# Reshaping a nanobody against a Pseudomonadaceae DUF3509 protein

An arginine on a helix, next to a strand whose backbone was open to pairing, marked the site on this target, a DUF3509 domain-containing protein from Pseudomonadaceae. The binder was a 119-residue nanobody.

Target sequence: MTTPITRNTAMRLASEAFVPYGCKVRSHEADDSFSLTVHDLQGQVVLSIENIQSTQYANPLRLAGVIGQARADLQRQGRNLDPWAMPFIPDPEVLPEAPPVY

Starting nanobody: QVQLVESGGGLVQPGGSLRLSCAASGSLSSDAILGWYRQAPGEQRESVASMISGGILDYADSVKGRFTISRDNAKNTVALQMNSLKPEDTAVYYCHAEEPSDDEMDFYWGQGTQVTVSS

Co-folded model of the target and the binder:
Amino acid sequence: MTTPITRNTAMRLASEAFVPYGCKVRSHEADDSFSLTVHDLQGQVVLSIENIQSTQYANPLRLAGVIGQARADLQRQGRNLDPWAMPFIPDPEVLPEAPPVY
Amino acid sequence: QVQLVESGGGLVQPGGSLRLSCAASGSLSSDAILGWYRQAPGEQRESVASMISGGILDYADSVKGRFTISRDNAKNTVALQMNSLKPEDTAVYYCHAEEPSDDEMDFYWGQGTQVTVSS
């Protein structure tokens, strides 16, 4: 049984996914969520993801999906990103049963 | 707004030394957390050394006693002195800054500099 990813850990993991671009994260205590923006060297926002909730970030597969879609969106804009992989993704043959059952 | 540029990487024999330097092109507050991370091929990126506000230093166990982080506020640089280098220290080394504000944290990364310790 893997430990759920905390909000602070998810924010740090997400901040590492868009190198070499800078990343600003903002926590929201009321609903245990966070938002992130990716910015270029001039400070221009090039991507925003609002209100990433615990149902999305606590599960490594769901978090990897959110980050992966964001990376794909930037790559479609022609932006070059360093290689990235979700650390601690469970073995595909040993996946958690449907997360919402928990 | 803030750009971090690393330098000083290269190829070195085991037991050798290298000094990495990171220049920041913008202003970082005194509350900024500065550090060095590294990533070997196929490995997770790991924290190597951090400098917290107030001069508190934190090092990974694998580098304690061999690596020293320092900051020169007059030159707006942070450095990592790496002594007694081992093949397992081979990685891309990244300068990293965390700038706090209100309910936000801004993260900055350098492009990385390759350090190779040949056995």

All structures and changes in binding described here were predicted, not measured. Numbering runs sequentially along each chain, without an antibody scheme, and residues belong to the nanobody unless labelled as the target's.

At the start, E98 in the CDR3 loop formed a salt bridge with that arginine, target R12, while CDR3 positions 103 to 108 lay along the target's strands. A script made each mutant from the best design so far, the working design.

Mutant 1. E98D, D103G and F107Y altered the bridge to target R12 and two residues that paired with the target's backbone: D103 at target S27, and F107 at target C23. F107 also rested against target S15 and V25. Our model suggested that these changes severely hindered recognition of the target. No reliable pose emerged, though the shorter aspartate may have fallen short of the arginine.

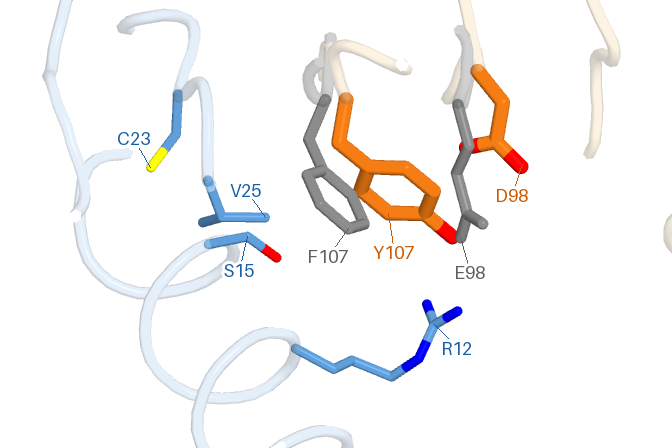
F107Y and E98D, laid onto the earlier pose near target R12, S15, C23 and V25, with old side chains gray, new ones orange and target residues blue. Only one of the repeated predictions is pictured each time, with dashes for its possible hydrogen bonds; some don't hold up in repeat predictions, and the text doesn't count them.

Mutant 2. E98Q neutralized the partner of target R12, and D103W put a large ring where aspartate had leaned on target R26. The predicted bond with the target was far weaker than in the working design. The nanobody could not be placed with confidence; lost charge or added bulk could have been responsible.

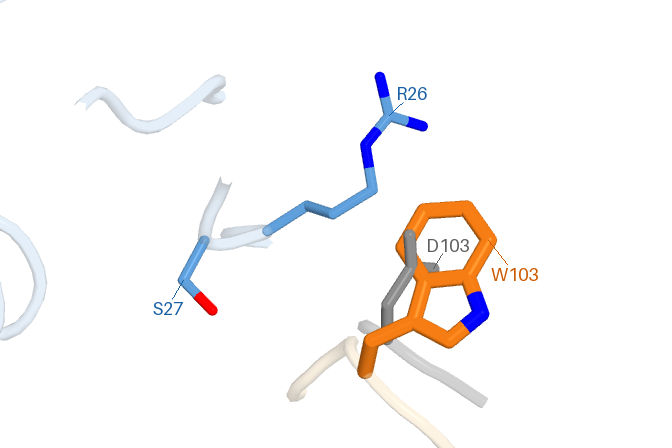
D103W beside target R26 and S27.

Mutant 3. D31N changed a CDR1 residue with no steady contact. M105L and F107L changed CDR3 residues whose backbones bonded to target V25 and C23. Binding probably improved, and this became the working design. Both backbone bonds survived. L105 now nestled against target V25, while L107 gave up that contact but kept target S15, so the leucines may have shared the space better. Framework Q111 also reached target L41, and D103 came off target R26.

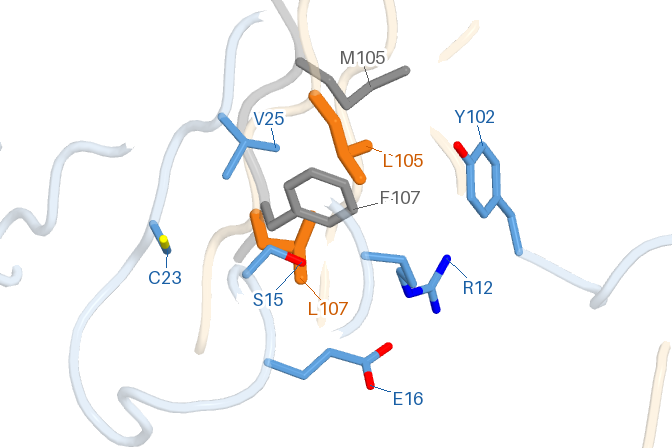
F107L and M105L among target R12, S15, E16, C23 and V25.

Mutant 4. E98Q, E104M and Y108K replaced the salt-bridge partners of target R12 and R26, along with the ring against target H39. The predicted result was a large setback. There was no dependable pose to inspect, but trading two acids for neutral residues and adding a lysine plausibly suited this basic surface poorly.

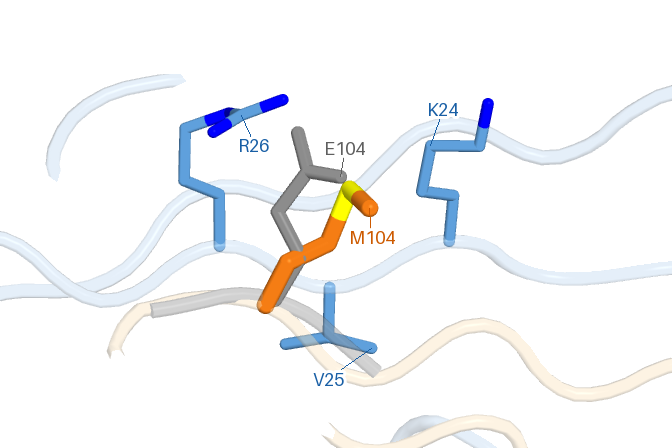
E104M near target K24, V25 and R26.

Mutant 5. D106S shortened a residue that lay against target K24 and hydrogen-bonded to target H39, and L107P replaced the leucine paired with target C23. This mutant was expected to bind much less tightly, and its placement was uncertain. Proline has no backbone NH to donate, which may have broken the strand pairing.

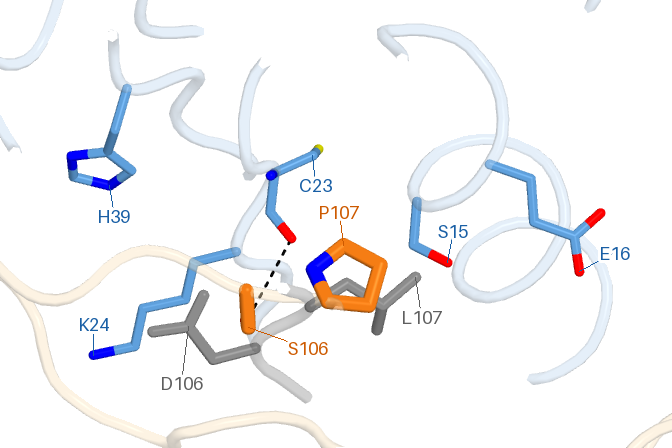
L107P and D106S with target S15, C23, K24 and H39.

Mutant 6. D58W changed a CDR2 residue without steady contact, and L107E put an acid where leucine had touched target S15. The model suggested that affinity fell far below its previous level. No convincing complex formed. Repulsion between E107 and nearby target E16 was one possible cause, though the tryptophan could not be ruled out.

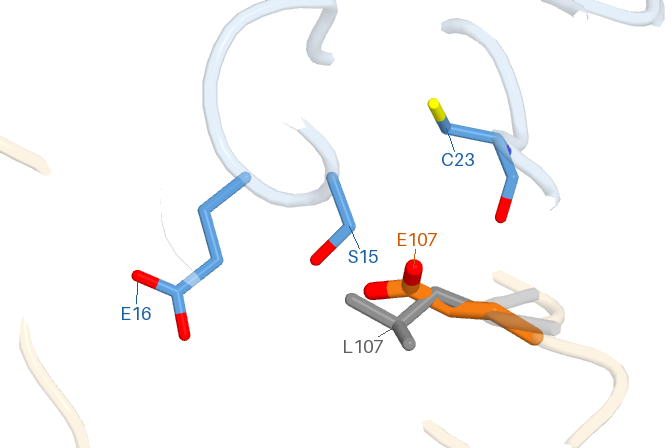
L107E, laid onto the earlier pose beside target S15, E16 and C23.

Mutant 7. N31D and L107F restored starting residues, the latter beside target S15. E98D shortened the partner of target R12, and D106Y replaced the partner of target H39. Our model suggested that recognition suffered badly, and it settled on no pose. Since the starting design had accommodated D31 and F107, positions 98 and 106 were the likelier culprits.

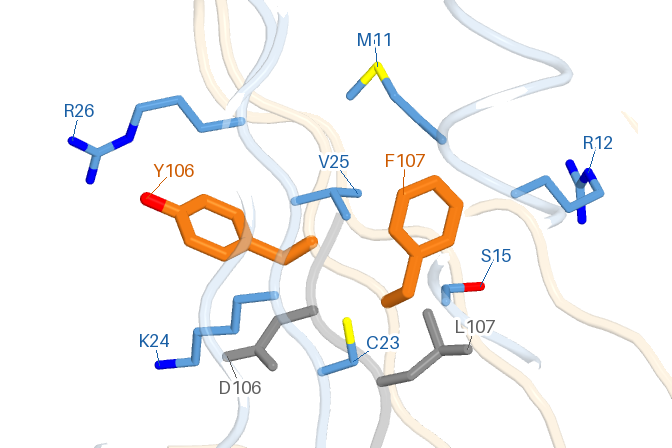
L107F and D106Y near target S15, C23, K24 and V25.

Mutant 8. S29N and L34Y changed two CDR1 residues, neither in steady contact with the target. The modelled bond was stronger than in the working design, and both changes were carried forward. The pose shifted, yet neither new residue made a lasting contact, so the contacts did not explain the gain.

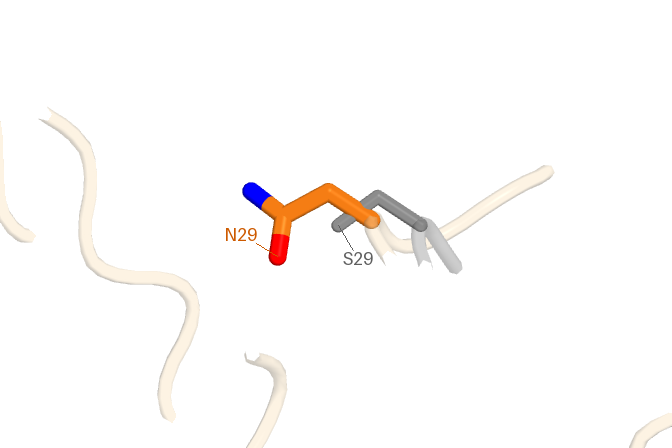
S29N, with no target residue close enough to be drawn.

Mutant 9. S50L changed a CDR2 position off the interface, and L107N replaced a leucine now resting on target S15 and E16. Binding probably persisted about unchanged, so the working design stayed. N107 kept the backbone pairing and added hydrogen bonds to the main chain of target S15 and C23, while its own backbone bonded to target H39. Polar bonds seemed to stand in for the lost nonpolar contact.

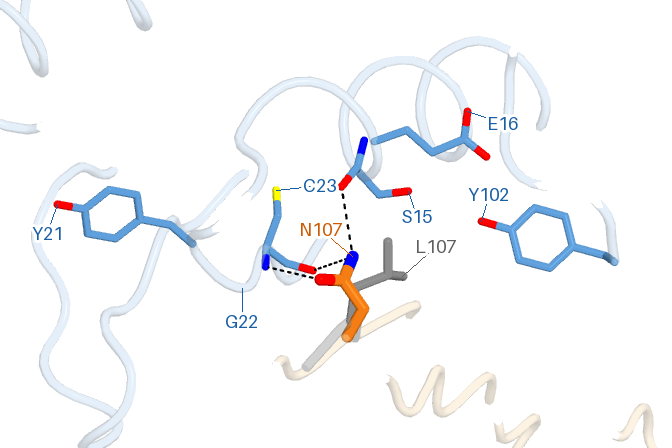
L107N among target S15, E16, G22 and C23.

Mutant 10. S53K changed a CDR2 residue without steady contact. D103N, L107Q and Y108H changed residues touching target S27, S15 and H39, respectively. The prediction was an improvement, and all four changes were kept. Q107 both lay against target S15 and hydrogen-bonded to it, a plausible benefit, though not an isolated one. N103 preserved the backbone bonds, while K53 only grazed target Y102 and H108 just brushed target H39.

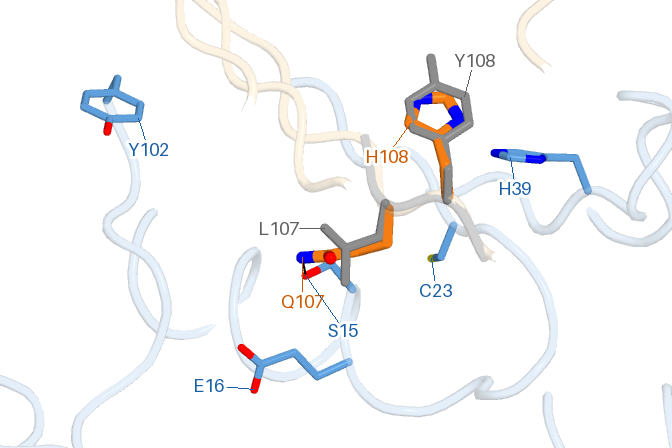
L107Q and Y108H with target S15, E16, C23 and H39.

Mutant 11. E104R reversed the charge facing target K24 and R26, L105P altered the residue paired with target V25, and D106F replaced the partner of target H39. This mutant was predicted to bind far less tightly, with no trustworthy pose. Charge repulsion, a missing backbone NH and a lost hydrogen bond could each have contributed.

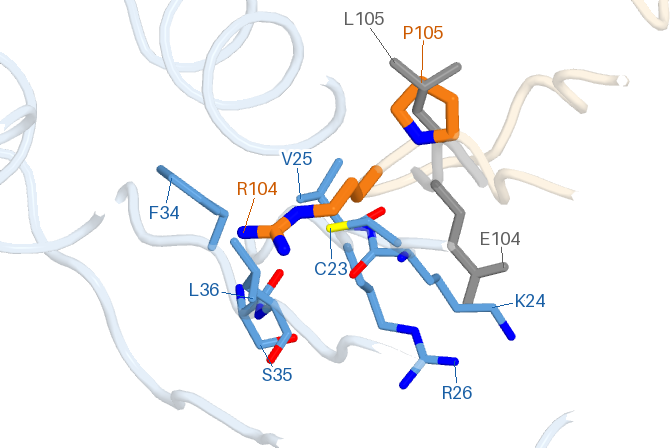
L105P and E104R, laid onto the earlier pose along target K24, V25 and R26.

Mutant 12. N31G and I33V trimmed CDR1 residues without steady contacts, and E104G removed the side chain lying across target K24 and R26. The model left affinity much lower than before and could not seat the nanobody reliably. Glycine may have loosened the loop while leaving those target residues uncovered.

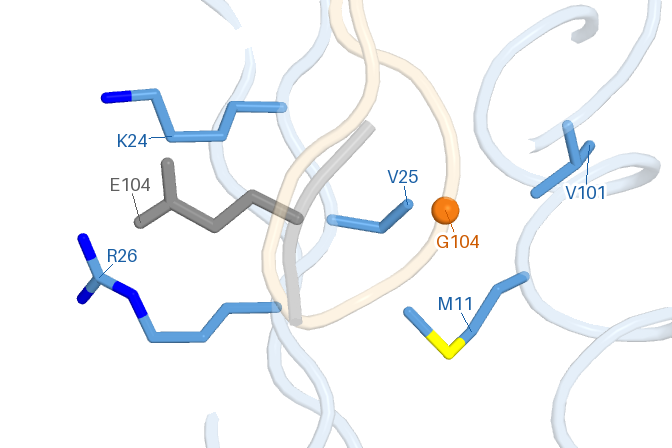
E104G, laid onto the earlier pose near target K24, V25 and R26.

Mutant 13. A32T changed a CDR1 residue off the interface, P100S replaced a CDR3 proline touching target Y102, and E104W replaced the acid bridging to target R26. Our model suggested that these changes enhanced recognition, and they entered the working design. W104 lay against target K24 and R26 without the salt bridge, L105 regained contact with target V25, and neither T32 nor S100 held a contact. A broad ring can stack on lysine and arginine, perhaps offering what methionine, arginine and glycine had not.

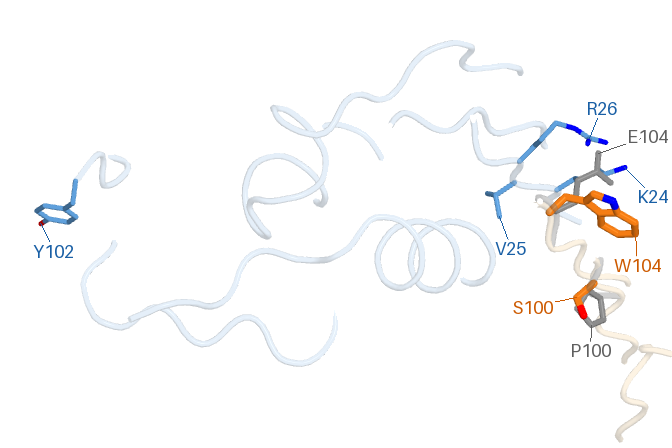
E104W and P100S with target K24, V25, R26 and Y102.

Mutant 14. N103G, D106Y, Q107F and H108Y changed residues hydrogen-bonded to target S27, H39 and S15, plus the histidine skimming target H39. The computed bond was far weaker than in the working design. The pose shifted, and although the new rings all touched the target, those hydrogen bonds were gone. New contacts elsewhere, including framework Q3 with target L41, apparently could not compensate.

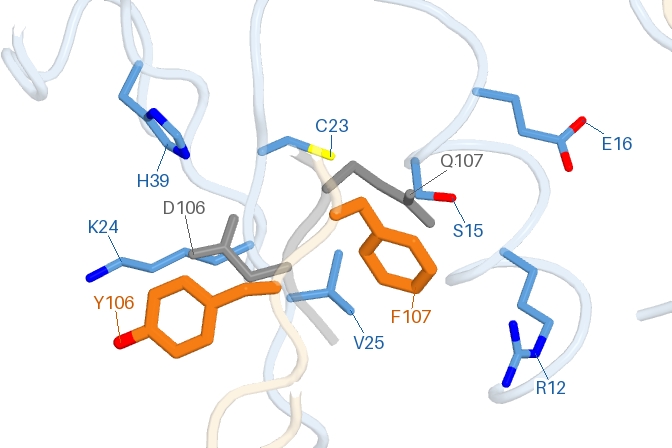
Q107F and D106Y near target S15, C23, K24, V25 and H39.

Mutant 15. L105P replaced the leucine against target R12 and V25, while D106S and H108N changed the residues beside target H39. Binding probably deteriorated sharply. The pose was unresolved, as with both earlier prolines in this stretch, consistent with a need for intact backbone pairing. All three mutants had also lost D106, however.

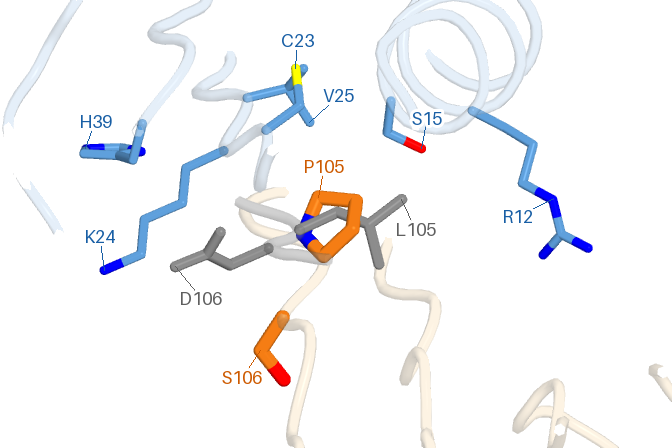
L105P and D106S with target R12, K24, V25 and H39.

Mutant 16. E98D, L105R, D106L and Q107N changed residues contacting target R12, V25, H39 and S15, respectively. The forecast was a major setback. D98 no longer held target R12, and L106 lost the bond to target H39. R105 formed a salt bridge with target E16 but sat close to the like charge of target R12. N107 still bonded to target S15, so the other three changes looked more suspect.

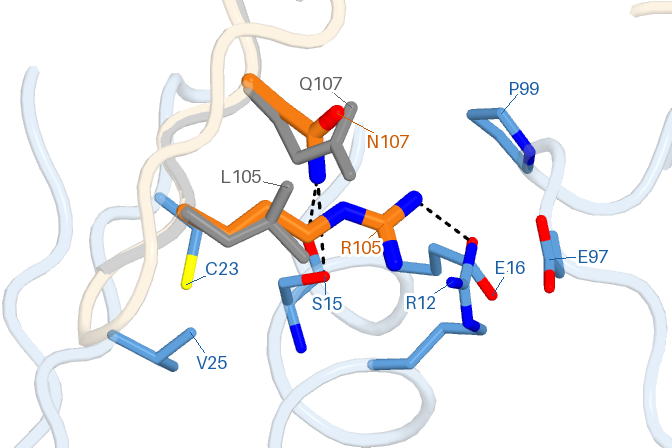
L105R and Q107N among target R12, S15, E16, C23 and V25.

Mutant 17. L105F enlarged the residue against target R12 and V25, and Q107K added charge beside target S15. This mutant was expected to bind about as tightly as the working design, and it was not adopted. F105 extended its contacts to target M11 and S15. K107 kept the hydrogen bond to target S15 and bridged to target E16, but its nearness to target R12 may have offset those gains.

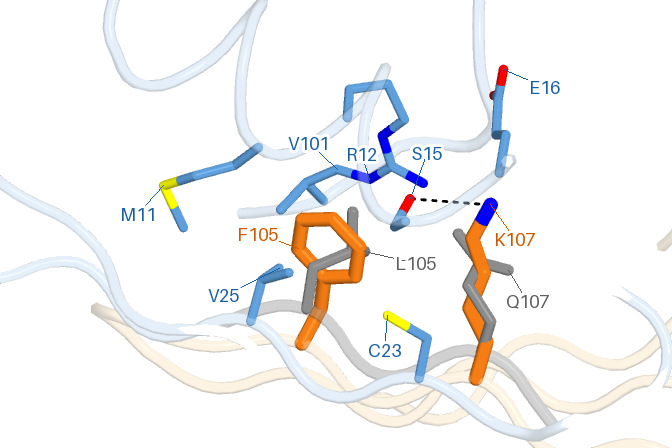
L105F and Q107K near target M11, R12, S15, E16 and V25.

Mutant 18. N103G removed the side chain from the residue paired with target S27, and L105M restored the starting methionine opposite target V25. The model put affinity far lower than before and found no credible pose. Methionine had been tolerated at the start, whereas every mutant with G103 had fared badly, hinting that glycine made the loop too flexible.

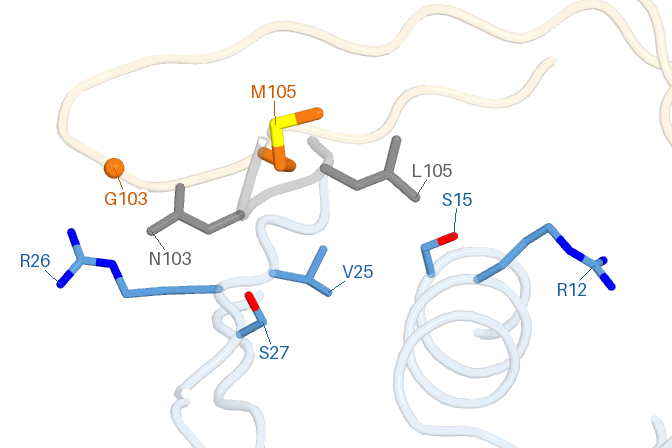
L105M and N103G along target R12, V25, R26 and S27.

Mutant 19. E98D, N103D, L105K and Q107I changed residues contacting target R12, S27, V25 and S15, respectively. Our model suggested that they hindered recognition, though less drastically than the other losing combinations. D98 again missed target R12, and I107 lost the hydrogen bond to target S15. K105 stayed against target V25, and D103 gained a salt bridge with target R26. That and the intact backbone pairing may have softened the loss.

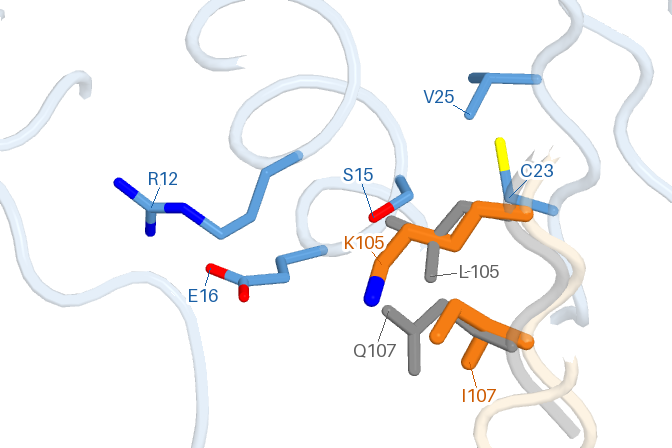
L105K and Q107I with target R12, S15, E16, C23 and V25.

The best design overall was mutant 13, with a confidently modelled interface and predicted binding far better than at the start. It carried S29N, D31N, A32T, L34Y, S53K, P100S, D103N, E104W, M105L, F107Q and Y108H.

Final nanobody: QVQLVESGGGLVQPGGSLRLSCAASGSLNSNTIYGWYRQAPGEQRESVASMIKGGILDYADSVKGRFTISRDNAKNTVALQMNSLKPEDTAVYYCHAEESSDNWLDQHWGQGTQVTVSS

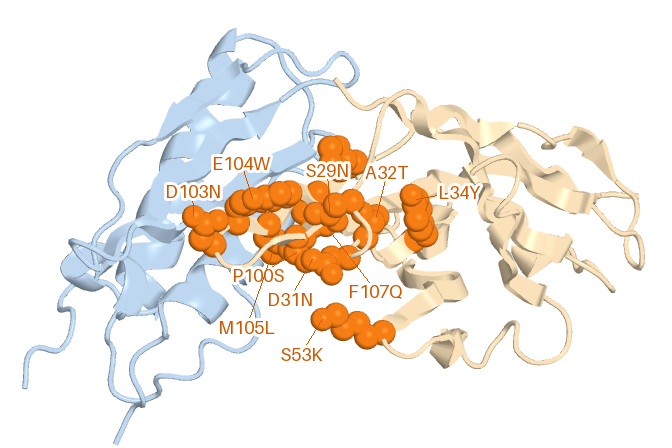
The final complex, with the target pale blue, the nanobody pale orange and side chains that differ from the start shown as orange spheres.

Because changes always came in groups, the lessons for single positions remain inferences. The predictions favored a CDR3 that paired its backbone at 103, 105 and 107 with target S27, V25 and C23. They favored glutamate at 98 to reach target R12, and aspartate at 106 to meet target K24 and H39; every mutant that replaced either lost ground. Framework residues completed the final interface, with Q39 and R45 bonding to target D82, and R45 and W109 resting on target V19.

Along the paired stretch, the predictions favored asparagine or aspartate at 103, tryptophan at 104 to cover target K24 and R26, and a nonpolar residue such as leucine at 105. Position 107 accepted several side chains, with glutamine, which hydrogen-bonded to target S15, in the best design. The choices to avoid, by these predictions, were proline at 105 or 107, glycine at 103 or 104, positive charge at 104 or 105, and glutamate at 107 beside target E16.